Designing an antibody Fv against a HicB family antitoxin

Our target is a HicB family antitoxin from a type II toxin-antitoxin system: MRFKVVLEKEEDGGYSVHVPALPGCHTQGDNREEALMNAKEAIECYLEGLEKDKKSLESLPKIDIVTVAV

We start from this Fv, its heavy chain (HC) and light chain (LC) each numbered sequentially: VH: QVQLVQSGAEVKKPGASVKVSCKASGYTFKSYPRGWFRQAPGQGLEWIGDIQLKSGVTNYNEIFKGKATMTADTSTNTAYMELSSLRSEDTAVYYCSRERNLRVFAYWGQGTLVTVSS VL: DIQMTQRPDSLSASVGDRVTMSCKSSQSISGGFFLGNALTWYQQKPGQPPKLLIYWTSRRASGVPDRFSGSGSGTDFTFTISSLQPEDIATYYCQNYYNNIYTFGQGTKVEIK

Co-folded model of the target and the binder:
């Protein structure tokens, strides 16, 4: 299963991360590799939480990420 | 790797204040909050609060509001916790800790014994 | 606010025994940060800071032997040492994270008889 993540590089180093398909799933890292590893763990924990609460991804808001030329 | 080194033991009289420091080594630490905890002799652990170094935003356990004040100096990678109006019940080992991912405190300082005696 | 109650307060077991202890929250801890069960287990030996063993109910921290495990949901959580070793003499604390509040249980002391 694959998820798109949004990385934002902080001015003083490090990254913030959020997962558009998973509301409230945020994490961070001191570098890109750490931020992506943390994002993977955060996504796994989120999905486990949904399963334990007997909810599915279908119960979450649908999102679409598109490109618009300007 | 994260290492947290706390300031040394303190002996204080009732009514005094104490400021404990917690210096982190070797990292960009602005992304991870610092937490403060206490453990009275023979007792369990209590969470005091946590602070985000970058924003300075604090989150206190309600019972420590007005007692503890957390600050940070990002230029030296150091978090501080000041306890005011000390009483004998405040005698404890005070720990600082740094979060890892998922709001879990994984890296701990060695502890600072604060003794409050008449 | 949530209170965490551990049982037993202490136990004594032989090397090689399976050791189980429980942690019960006063309210369900589902639906907090990440919608999951943010329940953590720490080991603390005398004169040392706590050591993270288990986080998010069942995830082992890096370098933690696989004899340590956690499970549970809702209000009832279990921590197990599958084969007790001499170096496992310690006090074990559960800790909940919910609504930006961290709450510890009172601890379970494990001794070798």
């Amino acid at each position: 299963m694959r998820f798109k993540v949004v990385l934002e590089k902080e001015e003083d180093g490090g990254y913030s991360v959020h997962v558009p398909a998973l509301p409230g799933c945020h994490t961070q890292g001191d570098n890109r590799e750490e931020a992506l590893m943390n994002a993977k763990e955060a996504i796994e924990c989120y999905l486990e939480g949904l399963e334990k609460d007997k909810k599915s991804l279908e119960s979450l808001p649908k999102i679409d990420i598109v490109t618009v030329a300007v | 790797q994260v290492q947290l080194v706390q300031s040394g033991a303190e002996v204080k009289k009732p009514g005094a204040s104490v400021k404990v420091s917690c210096k982190a080594s070797g990292y960009t630490f602005k992304s991870y909050p610092r937490g403060w905890f206490r453990q009275a002799p023979g007792q369990g652990l209590e969470w005091i609060g946590d602070i985000q170094l970058k924003s300075g935003v604090t989150n206190y356990n309600e019972i420590f509001k007005g007692k503890a004040t957390m600050t940070a100096d990002t230029s030296t990678n150091t978090a501080y916790m000041e306890l005011s109006s000390l009483r004998s019940e405040d005698t404890a080992v005070y720990y600082c800790s740094r979060e890892r991912n998922l709001r879990v405190f994984a890296y701990w300082g060695q502890g600072t014994l604060v003794t409050v005696s008449s | 606010d949530i209170q965490m109650t551990q049982r037993p307060d202490s136990l004594s077991a032989s090397v090689g025994d399976r050791v189980t202890m429980s942690c019960k929250s006063s309210q369900s801890i589902s639906g907090g940060f990440f919608l999951g069960n943010a329940l953590t287990w720490y080991q603390q030996k005398p004169g040392q800071p706590p050591k993270l063993l288990i986080y998010w109910t069942s995830r082992r921290a890096s370098g933690v032997p696989d004899r340590f495990s956690g499970s549970g949901s809702g209000t009832d959580f279990t921590f197990t040492i599958s084969s007790l070793q001499p170096e496992d003499i310690a006090t074990y604390y559960c800790q909940n994270y919910y609504n930006n509040i961290y709450t510890f249980g009172q601890g379970t002391k494990v001794e070798i008889k």

Every structure and outcome here is computed, and none is measured.

The first variant makes the edits LC Leu35Ile, Tyr55Arg and Arg59Tyr, and predicted binding is much weaker than for the starting design, our baseline. Originally, LC Leu35 rests on target Tyr46, LC Tyr55 hydrogen-bonds to target Glu41, and LC Arg59 forms salt bridges with target Glu44 and Glu48. The variant cannot be placed reliably, so we can only suspect that removing those charge pairs contributes.

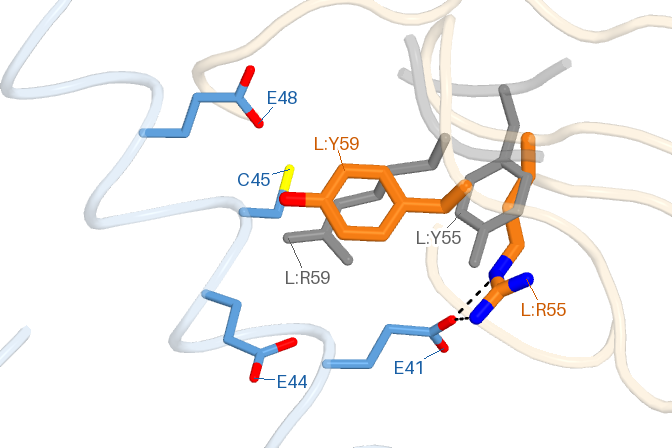
LC Arg59Tyr and Tyr55Arg, with old side chains gray, new ones orange, and target Glu41, Glu44, Cys45 and Glu48 blue. Each close-up shows one of several predicted models, with close polar atoms joined by dashes; some don't hold up in repeat predictions, and the text doesn't count them.

Next come HC Asn101Val with LC Phe34Met and Trp56Val, which are predicted to diminish binding sharply. In the baseline, HC Asn101 hydrogen-bonds to target Thr27, Glu41 and the Asn38 backbone, LC Trp56 lies against target Cys45, and LC Phe34 has no stable partner. The new arrangement is uncertain, but valine's side chain cannot supply an amide's hydrogen bonds.

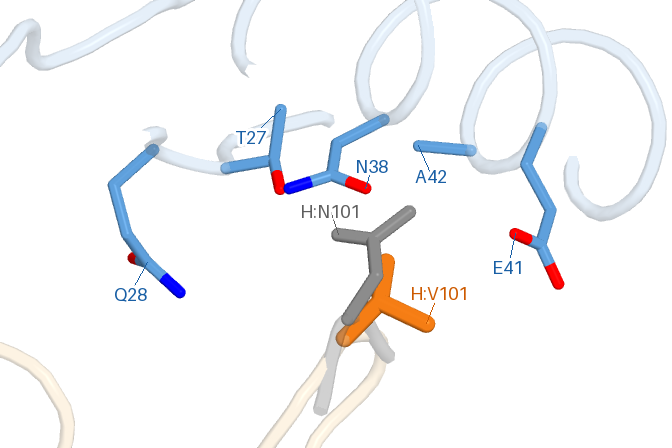
HC Asn101Val beside target Thr27, Asn38 and Glu41.

With HC Phe29Thr and LC Phe33Gly, predicted binding is stronger. Neither phenylalanine engages the target consistently. The small, polar HC Thr29 now hydrogen-bonds to target Asp12 and, through its backbone, to target Asp30, which also gains a bond from HC Thr28. LC Gly33 only grazes target Pro23 and Tyr46. A hydroxyl plausibly suits this acidic patch, though either edit could be responsible. Both enter the baseline.

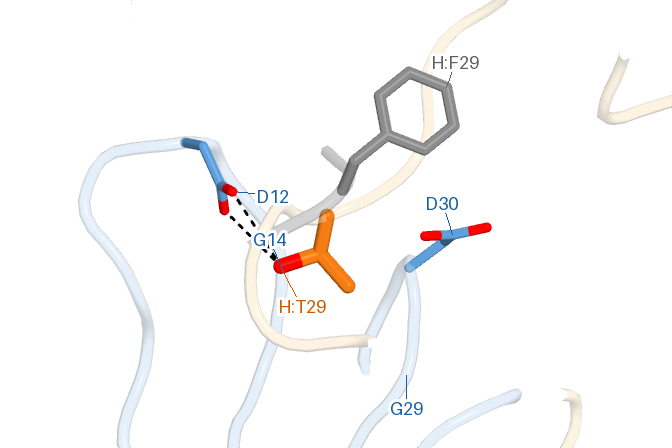
HC Phe29Thr near target Asp12 and Asp30, with the old binder laid onto the new pose.

Combining HC Thr28Ser and Leu102Glu with LC Gly32Arg is predicted to be very harmful. In the baseline, HC Thr28 bonds to target Asp30, the LC Gly32 backbone bonds to target Asp53, and HC Leu102 nestles against the target helix at Glu41, Ala42 and Cys45. No dependable structure emerges, but a new carboxylate beside target Glu41 would probably be repelled.

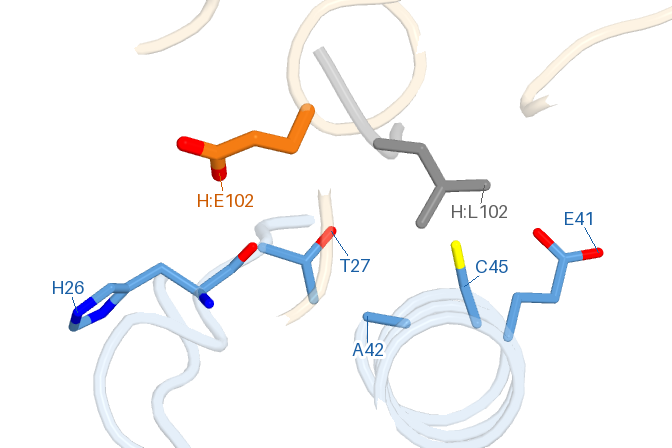
HC Leu102Glu with target Glu41, Ala42 and Cys45.

Now take HC Leu102Pro with LC Ser30Val and Arg59Lys: predicted binding is far weaker. The binding geometry is unresolved. Proline may distort the HC loop where leucine meets the helix, valine lacks the hydroxyl of LC Ser30, which bonds to target Asp53, and lysine may not span target Glu44 and Glu48 as arginine does.

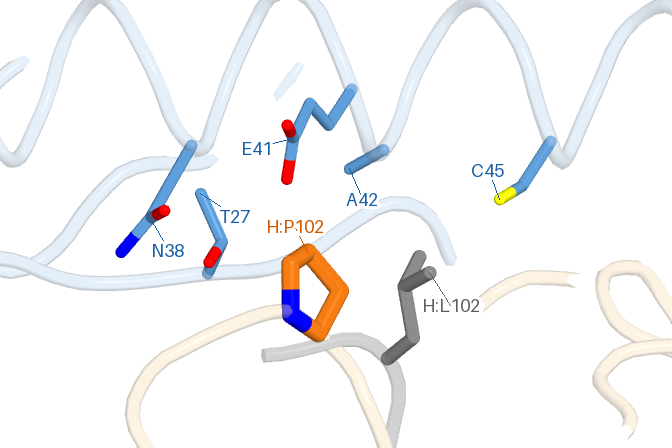
HC Leu102Pro with target Asn38, Glu41, Ala42 and Cys45.

The pair HC Asn101Leu and LC Gly32Ile is predicted to diminish binding greatly. HC Leu101 still touches target Asn38 and Glu41, but the hydrogen bonds are gone, and neighboring HC Leu102 loses contact with that glutamate. LC Ile32 trades a backbone bond to target Asp53 for packing against target Leu50 and Lys55. Nonpolar contact seems a poor replacement for these polar links.

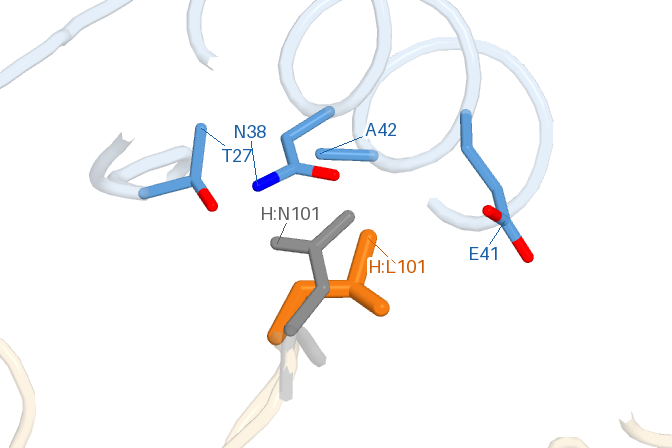
HC Asn101Leu among target Thr27, Asn38 and Glu41.

For HC Arg100Lys, Asn101His and Leu102Ile, all in CDR-H3, predicted binding is much weaker. HC Lys100 keeps the salt bridge to target Glu41. HC His101 still bonds to target Thr27 and Glu41 but misses the Asn38 backbone, and HC Ile102 no longer reaches target Cys45. Elsewhere, HC Tyr32 loses its bond to target Glu34, while LC Arg59 gains a salt bridge to target Glu41. Apparently, this loop needs the right shape as well as similar chemistry.

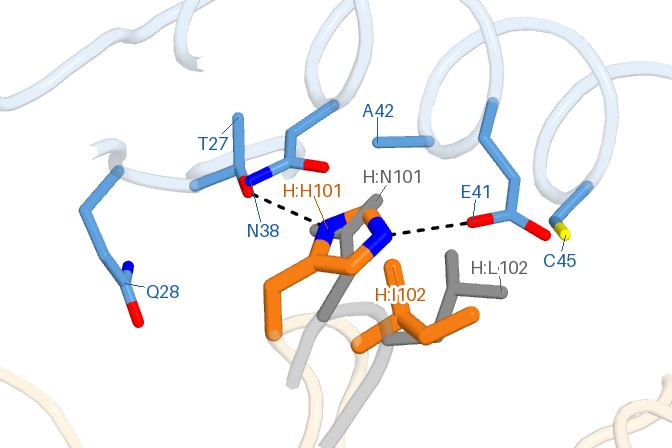
HC Asn101His and Leu102Ile with target Thr27, Asn38, Glu41 and Cys45.

Pairing HC Tyr32Ser with HC Asn101His is predicted to be harmful. The tyrosine lies across target Gln28 and Gly29 and hydrogen-bonds to target Glu34, Asn38 and the Gln28 backbone; the shorter serine bonds only to that glutamine. Histidine again misses the target Asn38 backbone. HC Thr29 picks up a bond to target Glu10, but HC Lys54 loses its salt bridge there. Both edits may carry a cost.

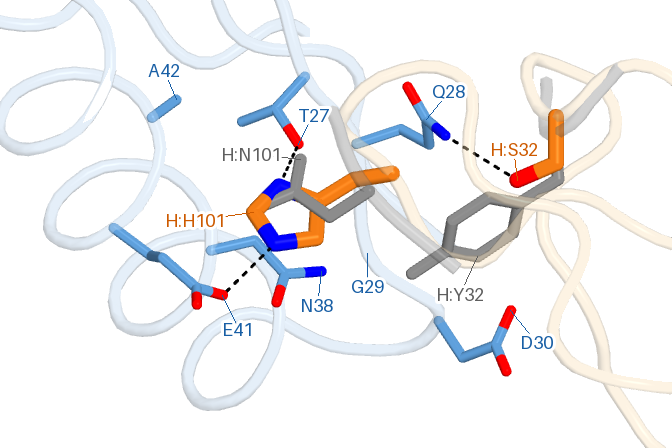
HC Asn101His and Tyr32Ser with target Thr27, Gln28, Asn38 and Glu41.

When we make HC Tyr32Arg and Asn101Ile with LC Ser30Ala, predicted binding is far weaker. All three original residues form hydrogen bonds: both HC residues with target Asn38, among others, and LC Ser30 with target Asp53. Isoleucine and alanine have no polar side-chain groups to offer, although without a trustworthy pose that explanation stays tentative.

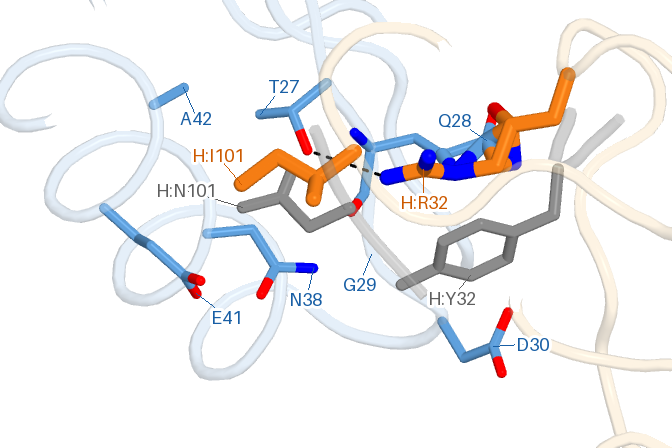
HC Tyr32Arg and Asn101Ile near target Gln28, Asn38 and Glu41.

The next variant carries HC Thr29Ala with LC Phe34Pro and Arg59Ser, and is predicted to diminish binding severely. In this baseline, LC Phe34 covers a hydrophobic patch of target Cys25, Ala42, Cys45 and Tyr46; proline reaches only the tyrosine. LC Ser59 gives up the salt bridges to target Glu44 and Glu48, and HC Ala29 keeps only its backbone bond to target Asp30. Lost burial and lost polar pairing probably add up.

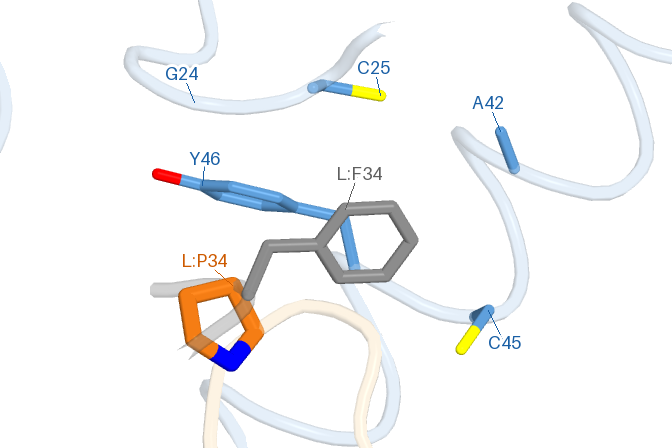
LC Phe34Pro with target Cys25, Ala42, Cys45 and Tyr46.

Introducing HC Leu102Thr with LC Ser30Asp and Gly31Asp is predicted to be very harmful. Threonine keeps leucine's partners on the helix, though with less nonpolar surface. LC Asp30 loses serine's bond to target Asp53, LC Asp31 finds no lasting contact, and LC Phe34 slips off target Cys25. Two added negative charges near target Asp53 may push this loop away.

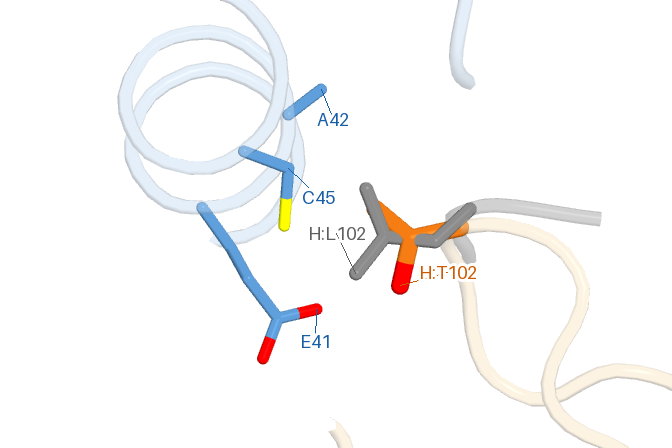
HC Leu102Thr beside target Glu41, Ala42 and Cys45.

Together, HC Pro33Trp, LC Ser58Lys and LC Ala61Gln are predicted to boost binding. None of these positions has a steady partner beforehand, and afterward only LC Lys58 brushes the target, at Glu48. Elsewhere, HC Thr28 gains a backbone bond to target Asp30, and HC Thr29 bonds to target Glu10 as HC Lys54 loses its salt bridge there. Direct contacts do not explain the gain, which may reflect a resettling of CDR-H1. We carry all three edits forward.

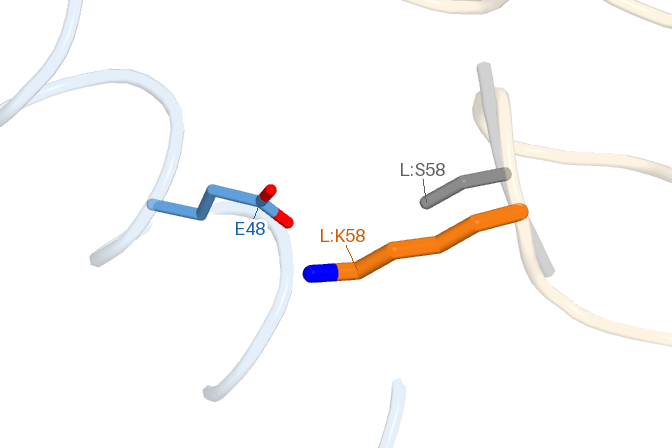
LC Ser58Lys near target Glu48.

With HC Tyr27Arg and Thr28Ala plus LC Tyr55Ile, predicted binding is weaker. HC position 27 only skims the target with either side chain. HC Ala28 loses threonine's bonds to target Asp30 and its packing against target Gly13, while LC Ile55 loses tyrosine's bond to target Glu41. Target Glu10 also loses its hydrogen bonds to HC Thr29, Lys30 and Ser31, and its restored salt bridge with HC Lys54 seems not to compensate.

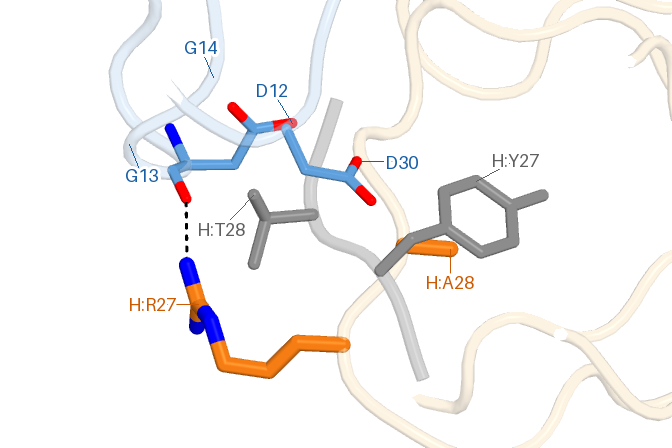
HC Thr28Ala and Tyr27Arg with target Asp12, Gly13 and Asp30.

Making HC Thr28Arg and Lys54Tyr is predicted to be helpful. HC Arg28 keeps the contact with target Gly13 and the backbone bond to target Asp30, so threonine's side-chain bond appears dispensable. HC Tyr54 replaces a salt bridge to target Glu8 with a hydrogen bond and lies against target Glu10 and Ser16. Meanwhile, HC Lys30 gains a salt bridge to target Asp12, and HC Asn101 a bond to target Gln28. The benefit may be partly indirect, and we cannot divide it between the edits. Both join the baseline.

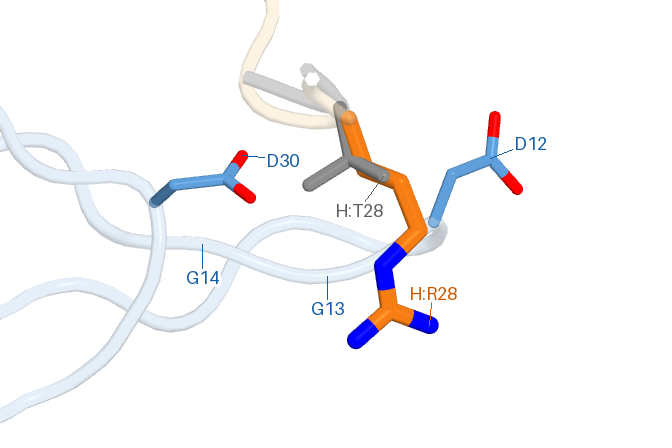
HC Thr28Arg beside target Asp12, Gly13 and Asp30.

HC Tyr32Trp with LC Ser30Gly is predicted to diminish binding sharply. Tryptophan still leans on target Gln28 but loses tyrosine's hydrogen bonds to target Glu34 and Asn38, and HC Asn101 loses its bond to target Gln28. LC Ser30 makes only glancing contact by now, so the missing tyrosine hydroxyl is the likelier cause, though glycine could also loosen its loop.

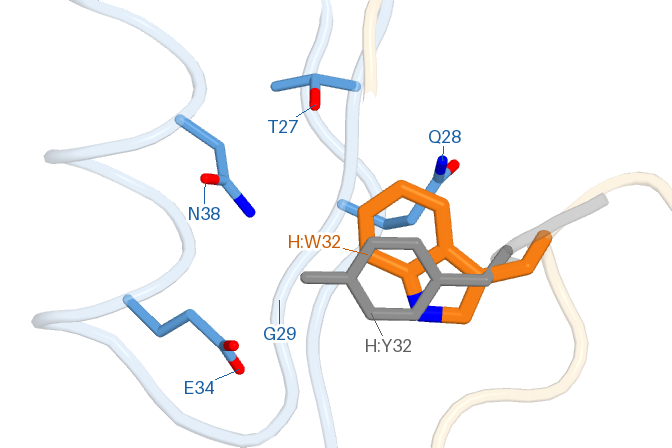
HC Tyr32Trp with target Gln28, Glu34 and Asn38.

LC Gly31Arg and Trp56Arg are predicted to be harmless, leaving binding about the same. LC position 31 stays at the fringe of target Asp53. LC Arg56 retains the contact with target Cys45 and turns a hydrogen bond to target Glu48 into a salt bridge, perhaps just offsetting the lost ring. The baseline stays as it is.

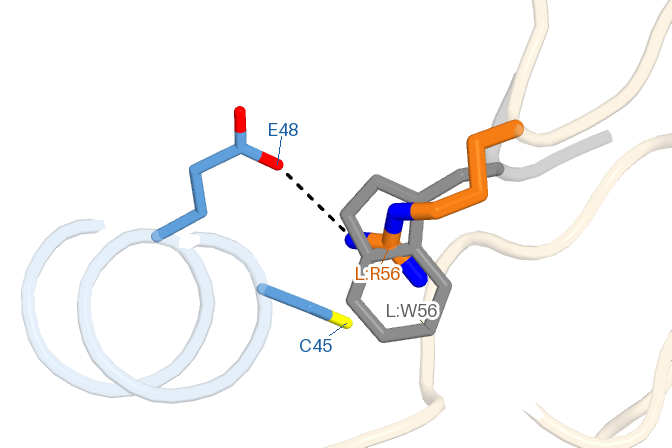
LC Trp56Arg beside target Cys45 and Glu48.

The best design therefore carries HC Thr28Arg, Phe29Thr, Pro33Trp and Lys54Tyr, with LC Phe33Gly, Ser58Lys and Ala61Gln. Its interface is modelled with confidence, and predicted binding is much stronger than at the start. Here is its sequence: VH: QVQLVQSGAEVKKPGASVKVSCKASGYRTKSYWRGWFRQAPGQGLEWIGDIQLYSGVTNYNEIFKGKATMTADTSTNTAYMELSSLRSEDTAVYYCSRERNLRVFAYWGQGTLVTVSS VL: DIQMTQRPDSLSASVGDRVTMSCKSSQSISGGGFLGNALTWYQQKPGQPPKLLIYWTKRRQSGVPDRFSGSGSGTDFTFTISSLQPEDIATYYCQNYYNNIYTFGQGTKVEIK

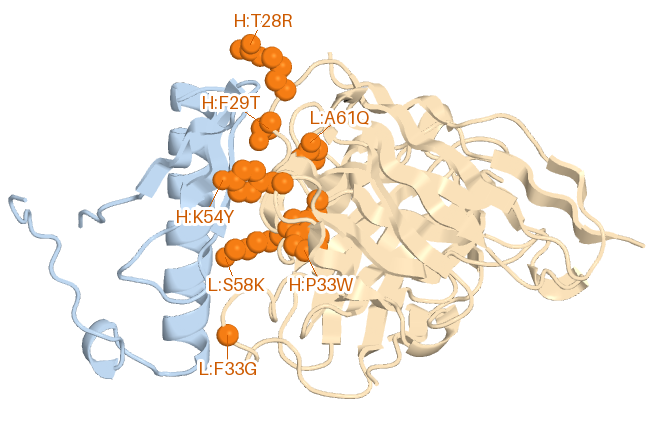
The whole final complex, with the target pale blue, the binder pale orange, and side chains that differ from the start as orange spheres.

So what does this target want? Since the edits come in groups, our reading of each position is an inference. At the center, the predictions favor polar partners for target Glu41: arginine at HC 100, asparagine at HC 101 and tyrosine at LC 55. They also favor tyrosine at HC 32, reaching target Glu34 and Asn38. The patch around target Cys45 suits the hydrophobic HC Leu102 and LC Phe34, while target Glu48 pairs with LC Arg59 and either tryptophan or arginine at LC 56.

Along the target's acidic stretch of Glu8, Glu10, Asp12 and Asp30, the predictions favor hydrogen bonding from a small polar residue at HC 29, the neighboring backbone and perhaps tyrosine at HC 54. They argue against nonpolar or larger residues at HC 101, replacing leucine at HC 102 even with isoleucine, proline at the hydrophobic contacts, and new negative charges facing this already acidic surface.